# Side-chain substitutions at a nanobody–acylphosphatase interface

The surface covered by the binder consists of two helical segments and their neighbouring loops on an acylphosphatase from Atopobiaceae. It mixes aromatic and aliphatic side chains with glycines and charged residues. The binder is a nanobody (VHH), and numbering runs sequentially along each chain rather than following an antibody scheme. None of these binders has been made or assayed; structures and binding effects alike are predictions.

Target sequence: MFGLGRKKSTTTKAKRESRPLEPGTRRLRMRFRGEVQGVGFRWTSQLVADRVGCTGWVRNEDDGSVSMELQGTDDQISAWFGGLSGSYARFPIDYRIDEKEDIEPVEGESGFAVRYR

Starting nanobody: EVQLVESGGGLVQPGGSLRLSCAASGFTSSILGMGWFRQAPGQEREFVALIRTSNGSTDYSDSARGRFTISRDNAKNTVYLQMNSLKPEDTGVYFCAAFVPSPRVPYAFKAYWGQGTQVTVSS

Computed backbone of the complex, before any changes:
Amino acid sequence: MFGLGRKKSTTTKAKRESRPLEPGTRRLRMRFRGEVQGVGFRWTSQLVADRVGCTGWVRNEDDGSVSMELQGTDDQISAWFGGLSGSYARFPIDYRIDEKEDIEPVEGESGFAVRYR
Amino acid sequence: EVQLVESGGGLVQPGGSLRLSCAASGFTSSILGMGWFRQAPGQEREFVALIRTSNGSTDYSDSARGRFTISRDNAKNTVYLQMNSLKPEDTGVYFCAAFVPSPRVPYAFKAYWGQGTQVTVSS
């Protein structure tokens, strides 16, 4: 039996399912506490992240906090924090970041998702 | 000039359904997203559902997820909230929101709000 599988034609779709990370990409794991549920925080985080080019996810926790993983270059992450803060300039919310640590970046992630569980 | 016009509120029995509509007009900036917030007497305005205009992705509050569906008609700049399995706890004024880029802060946005439509869920 000839298992001579020819990679025919489909080179146009032969790109990897994930792309290599940009150099300098970081991933932050964060926990936000305070006035962060019921105020559109997840949506704001997502909107700013998508406009900046960050990937990751955000989730409400049962204890009233918000968990997030945010991935991007230093410039993108800085812009994300600026955009988040700027979006609340007219409707300030009181929050603090109780956890903020670098974790391993995730290859092939696209977009910034709201998670429910 | 900027207007958000809600409609579709009303009185309904528990377990019932309502469909809210919000039409946006007069915006000179691109609308980045639209959604619904609600406010019960004596409480802060709380998030219900949001939809992005760029890709249609949605977000729901925990209380809305599974019962409410947000959708939009891009041709009309109109967003809808289908509310099923309504409970007395869903009672409140439902406000439409539209989000546009902030002119002052890169990547930030600002919100415009409608006047609200009353939803009452009562026996």

In the starting model, CDR3 lies across both helices, while CDR2 meets the first helix and the target's C-terminal loop. Each variant is built on, and compared with, the best design so far, called the template.

## K110E

The K110E variant is predicted to bind the target better. The CDR3 lysine has no stable partner, whereas glutamate forms a salt bridge with target R90. Reversing the charge beside this arginine plausibly explains the gain, and the variant becomes the template.

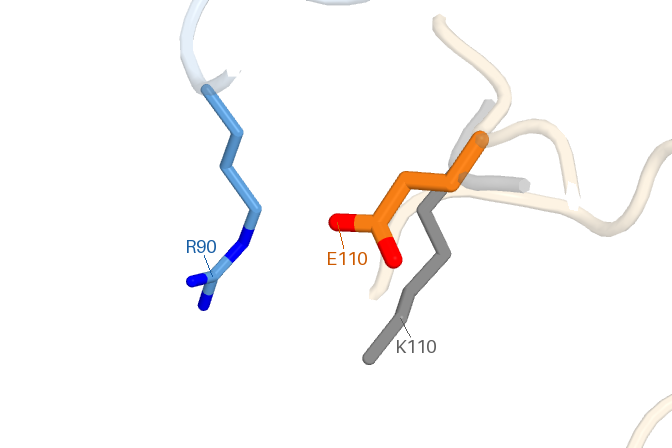
K110E beside target R90, with the old side chain in gray, the new one in orange and target residues in blue. These views use one predicted model apiece and draw its polar contacts as dashes; the text counts only contacts that most of the models share.

## F99Y

The predicted consequence of F99Y is essentially preserved binding. This CDR3 position loses its packing against target W43, and contacts elsewhere rearrange: binder D59 gains a salt bridge to target R42, while two backbone hydrogen bonds disappear. These changes may offset one another. The template keeps F99.

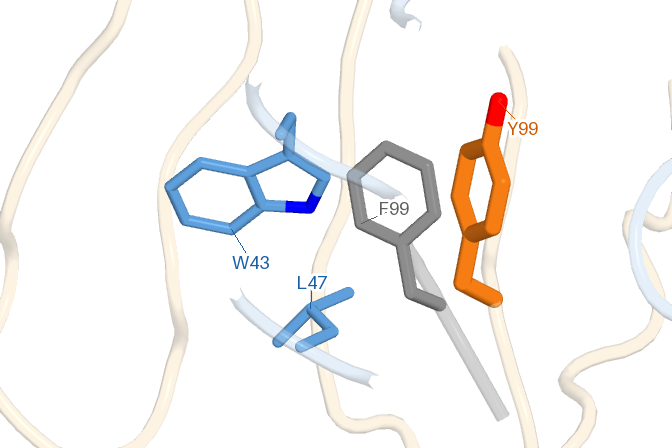
F99Y with target W43 and L47.

## A108Y

If A108Y were made, binding would probably be severely compromised. The CDR3 alanine fits against target G83, G86 and S87 and makes a backbone hydrogen bond to target R51. With tyrosine, no reliable binding arrangement emerges, suggesting that the ring cannot fit so close to the helix. Alanine is retained.

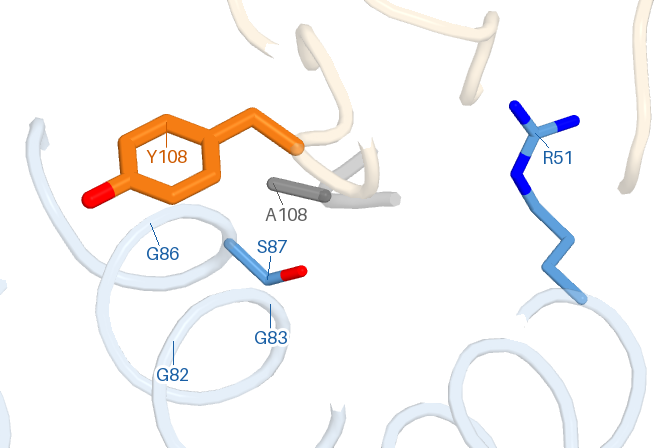
A108Y with target R51, G83, G86 and S87.

## Y107D and E110Y

The Y107D/E110Y form is expected to grip the target far less tightly. In the template, Y107 rests on target R51, V52 and A79, and E110 pairs with target R90. The variant cannot be placed with confidence and is set aside. Losing either the aromatic packing or the charge pair could be responsible.

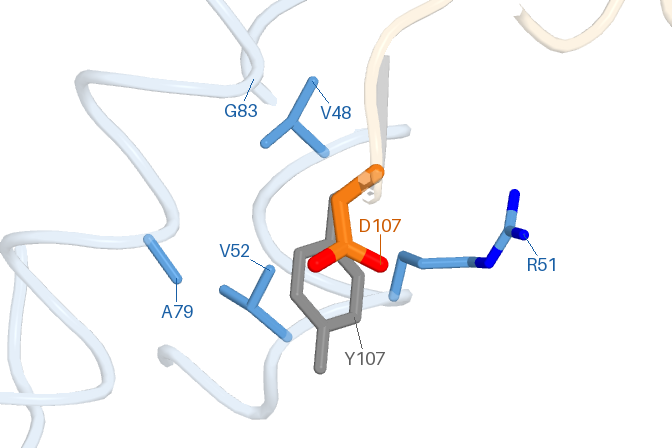
Y107D with target V48, R51, V52 and A79.

## D59I, F99V, V105H and Y107E

Under D59I, F99V, V105H and Y107E, computed affinity goes down. Binder E107 still touches target V52 and A79 but loses the tyrosine's contacts with target R51, and H105 gives up the valine's contact with target G86. Binder V99 stays on target W43, which I59 now also reaches. Weaker CDR3 packing may outweigh the added CDR2 contacts, although no substitution is isolated. The template stands.

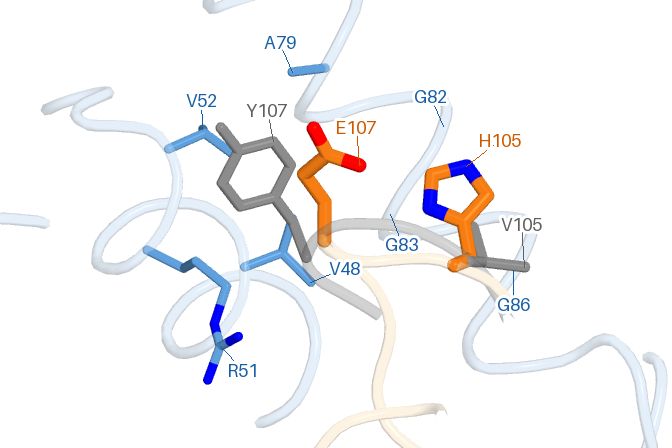
Y107E and V105H with target R51, V52, A79 and G86.

## A108S

The A108S variant is predicted to bind worse and is not adopted. Serine keeps the backbone hydrogen bond to target R51 and the packing against target G83, G86 and S87, so the contacts do not explain the decline. One possibility is the cost of confining a hydroxyl in a tight space.

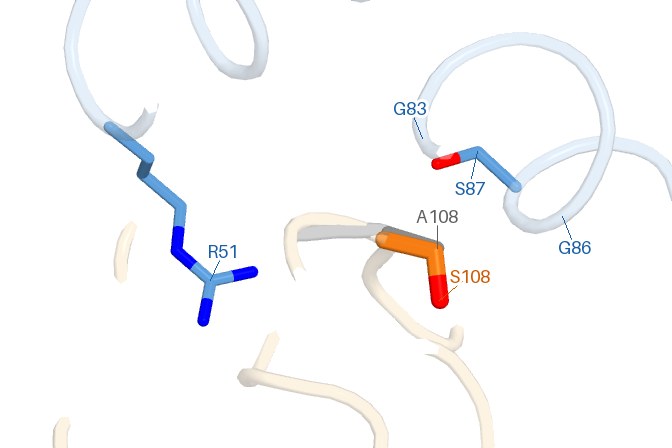
A108S with target R51, G83, G86 and S87.

## L50Y and A108G

The modelled consequence of L50Y with A108G is strengthened binding. In CDR2, Y50 lies against target W43 as leucine does. Binder G108 keeps the backbone hydrogen bond to target R51 but sheds the alanine's packing, and binder D59 gains a salt bridge to target R42. Glycine may let the loop settle more comfortably, or tyrosine may suit the tryptophan better. Both enter the template.

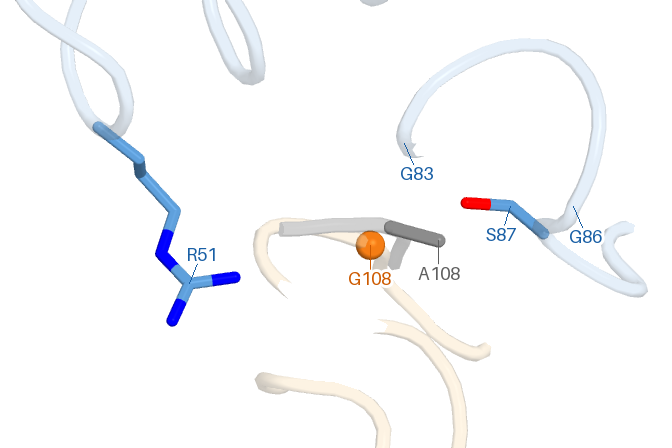
A108G with target R51, G83, G86 and S87.

## T58L, F99W, V105Y and P106T

The form carrying T58L, F99W, V105Y and P106T is predicted to grip the target more tightly. Where binder F99 touches target W43 and F91, W99 spans target G40, W43 and L47 and hydrogen-bonds to target T44, a bond that a phenyl ring cannot offer. Binder Y105 covers target G86 and A89, in place of the valine's G83 and G86. Binder positions 58 and 106 make little contact before or after.

The nanobody also shifts, losing the D59 salt bridge while its framework R45 gains a hydrogen bond to the backbone of target G38. The tryptophan is an appealing explanation, but the gain belongs to the four substitutions together, and all are carried forward.

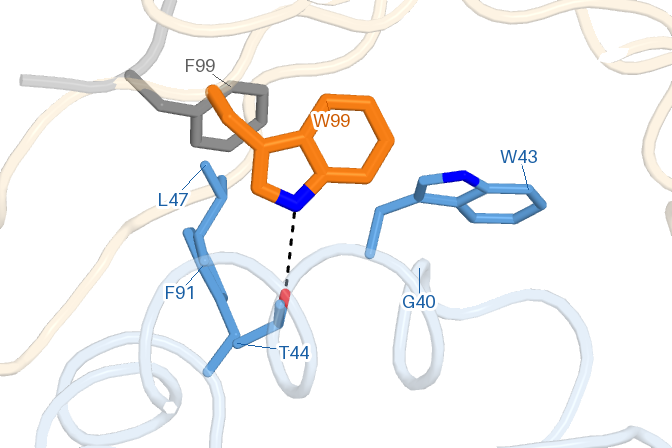
F99W with target G40, W43, T44, L47 and F91.

## Y50D, R52L, G108Y and F109Y

If Y50D, R52L, G108Y and F109Y were made, binding would probably be greatly compromised. The substitutions remove the ring on target W43 and the salt bridge to target D50, add bulk at binder position 108, and put a hydroxyl on the ring facing target L47 and V48. No dependable complex is obtained, so the cause is unresolved, though the result echoes A108Y. None is kept.

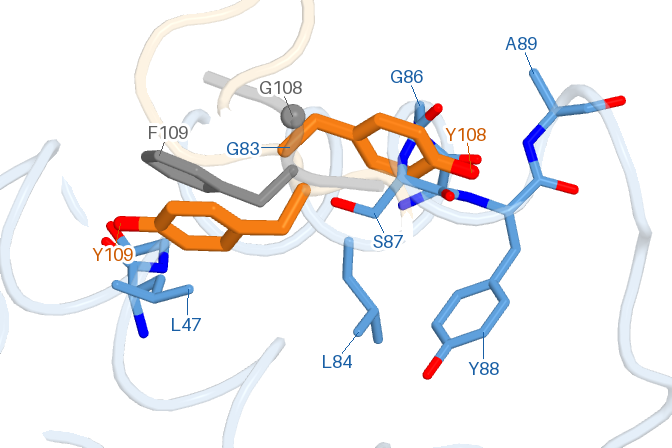
F109Y and G108Y, with the variant laid onto the template's pose, near target L47, V48, G83, G86 and S87.

## Y50L and F109G

Under Y50L and F109G, predicted affinity falls sharply. The template's F109 lies against target L47, V48 and R51, and glycine has no side chain to replace it. The variant finds no convincing orientation and is discarded. Loss of this hydrophobic packing is a likely cause, although Y50L accompanies it.

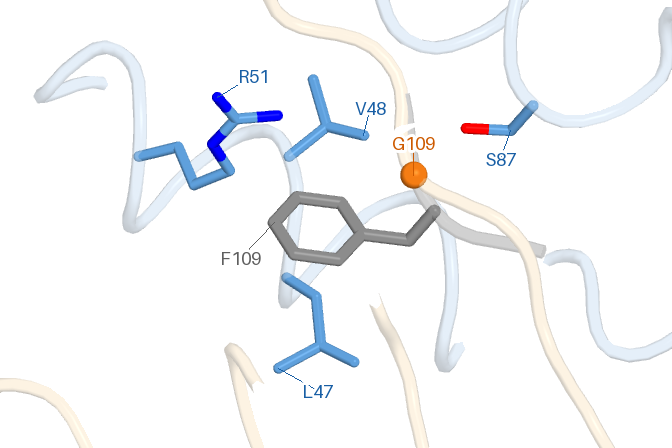
F109G with target L47, V48, R51 and S87.

## F109N

The F109N variant is predicted to bind far worse. Asparagine preserves the backbone hydrogen bond to target S87, touches target L47 and adds a hydrogen bond to target R51, but no longer packs against target V48 or R51. A new polar bond evidently does not repay the loss of a large nonpolar surface. F109 stays.

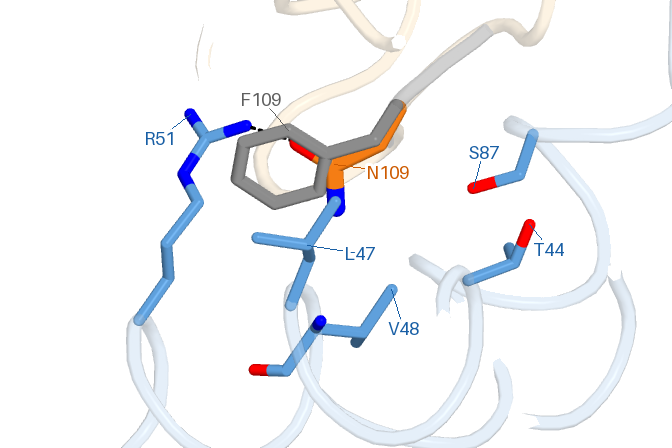
F109N with target L47, V48, R51 and S87.

## E110S

The expected consequence of E110S is weakened binding. Serine only grazes target S87 and cannot form the salt bridge with target R90. Together with K110E, this supports a preference for negative charge here, and the template keeps glutamate.

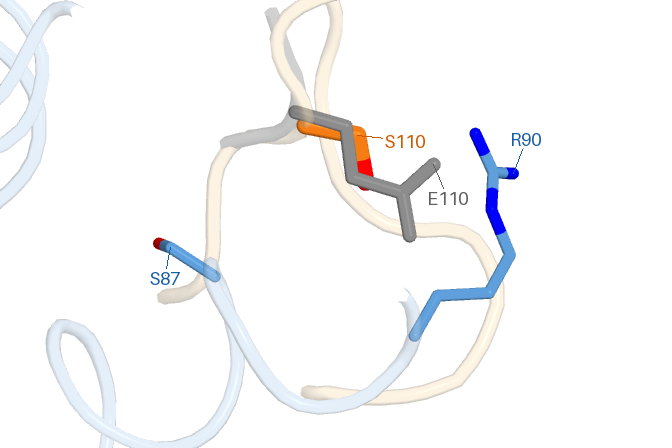
E110S with target S87 and R90.

## Y50L

If Y50L were made alone, binding would probably be almost unchanged. Both side chains contact target W43. Binder F37 and F47 lose contact with that tryptophan, while binder R52 gains it and hydrogen-bonds to target Q46, perhaps in compensation. The template keeps Y50. The result hints that A108G drives the earlier paired gain, although the surrounding sequence now differs.

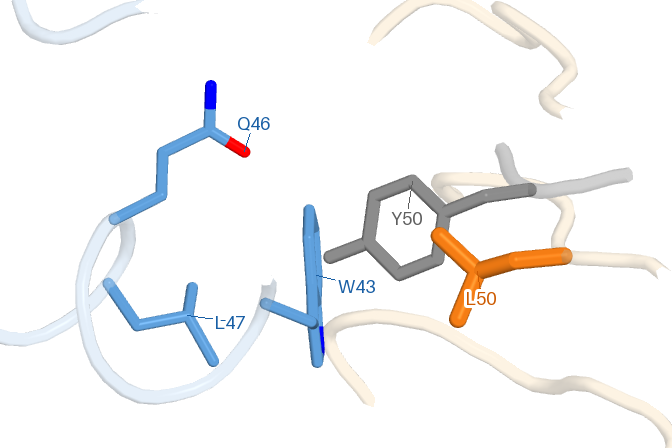
Y50L with target W43, Q46 and L47.

## Y50L and R52Y

The Y50L/R52Y form is modelled to grip the target less tightly. Binder Y52 packs against and hydrogen-bonds to target Q46, replacing the arginine's packing on target L47 and salt bridge with target D50. The binder's R45 hydrogen bond also disappears. Since Y50L alone is roughly neutral, R52Y is the likely cause. The template is unchanged.

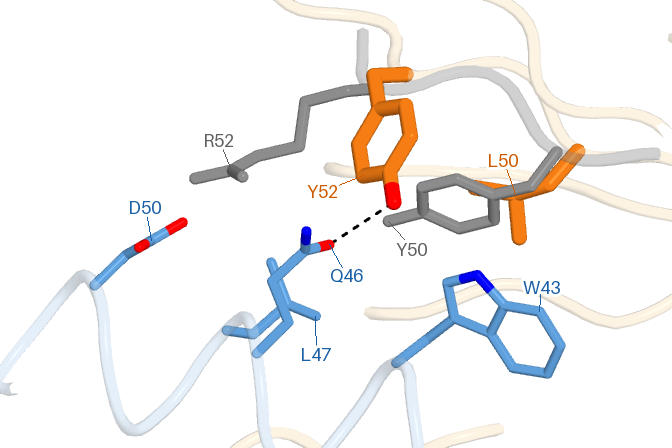
R52Y and Y50L with target W43, Q46, L47 and D50.

## D59V

Under D59V, computed affinity goes down. Valine keeps the CDR2 contact with target Y116 and reaches target W43, while binder F37 loses its own contact with that residue. This exchange does not clearly account for the decline. Aspartate is retained.

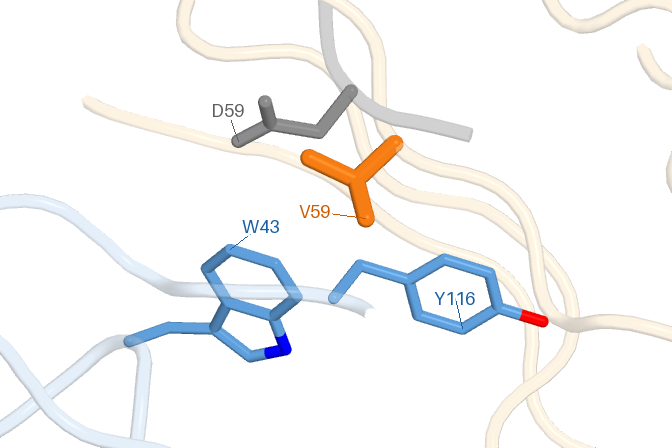
D59V with target W43 and Y116.

## Y50L, R52I, W99F and Y105V

The variant combining Y50L, R52I, W99F and Y105V is predicted to bind far worse. Binder I52 cannot pair with target D50, F99 lacks the tryptophan's contacts with target G40 and T44, and V105 does not reach target A89. The nanobody shifts and loses its R45 hydrogen bond. Several losses probably accumulate, and the variant is dropped.

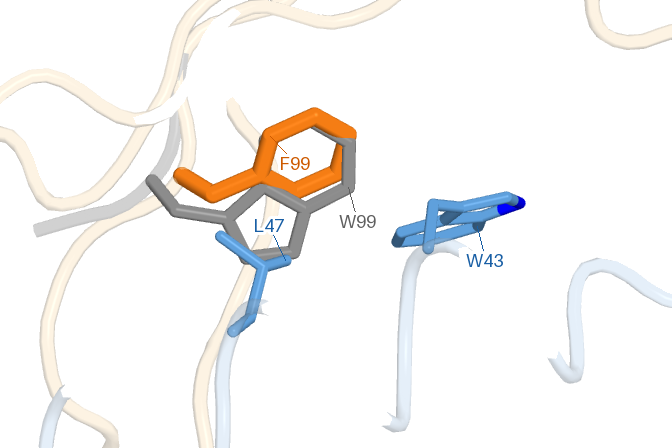
W99F near target W43 and L47, with the template laid onto the variant's pose.

## W99M

The predicted consequence of W99M is greatly weakened binding. Methionine touches target T44 and L47, but loses the packing against target G40 and W43 and the hydrogen bond to T44. This single substitution suggests that a flexible hydrophobic chain cannot replace the broad indole and its donor group. W99 remains.

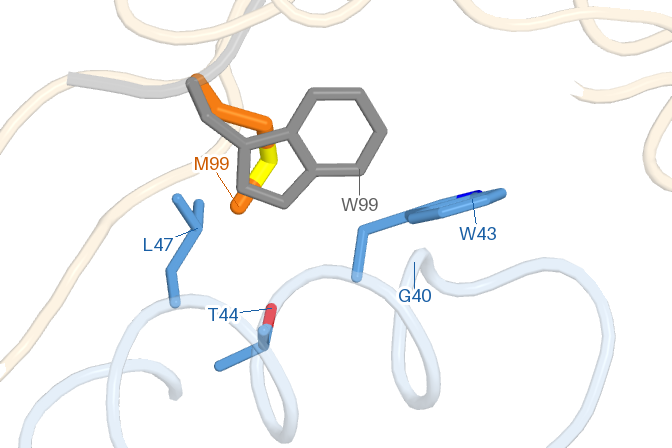
W99M with target G40, W43, T44 and L47.

## The resulting design and the target's preferences

The best design overall carries L50Y, T58L, F99W, V105Y, P106T, A108G and K110E. It is predicted to bind far better than the starting nanobody, with moderate confidence in the modelled interface.

Final nanobody: EVQLVESGGGLVQPGGSLRLSCAASGFTSSILGMGWFRQAPGQEREFVAYIRTSNGSLDYSDSARGRFTISRDNAKNTVYLQMNSLKPEDTGVYFCAAWVPSPRYTYGFEAYWGQGTQVTVSS

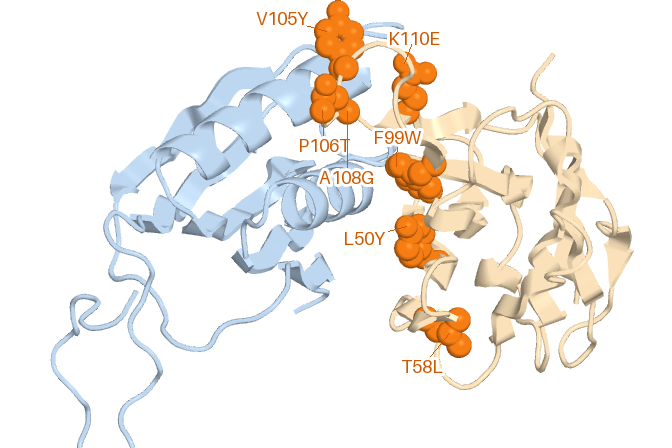
The final complex, with the target in pale blue, the binder in pale orange and side chains that differ from the start as orange spheres.

The predictions favor an interface carried by CDR3 aromatics: tryptophan at binder position 99 against target W43 and T44, and phenylalanine at 109 against target L47, V48 and R51. Tyrosines at binder positions 105 and 107 extend this surface, although their support comes only from combined substitutions. Two charge pairs are also favored, binder E110 with target R90 and binder R52 with target D50.

Binder position 108 is best kept very small, as glycine or alanine, whereas position 50 accepts either leucine or tyrosine. The predictions argue against bulk or a hydroxyl at 108, a small or polar residue at 109, methionine at 99, valine at 59, and the removal of either salt bridge.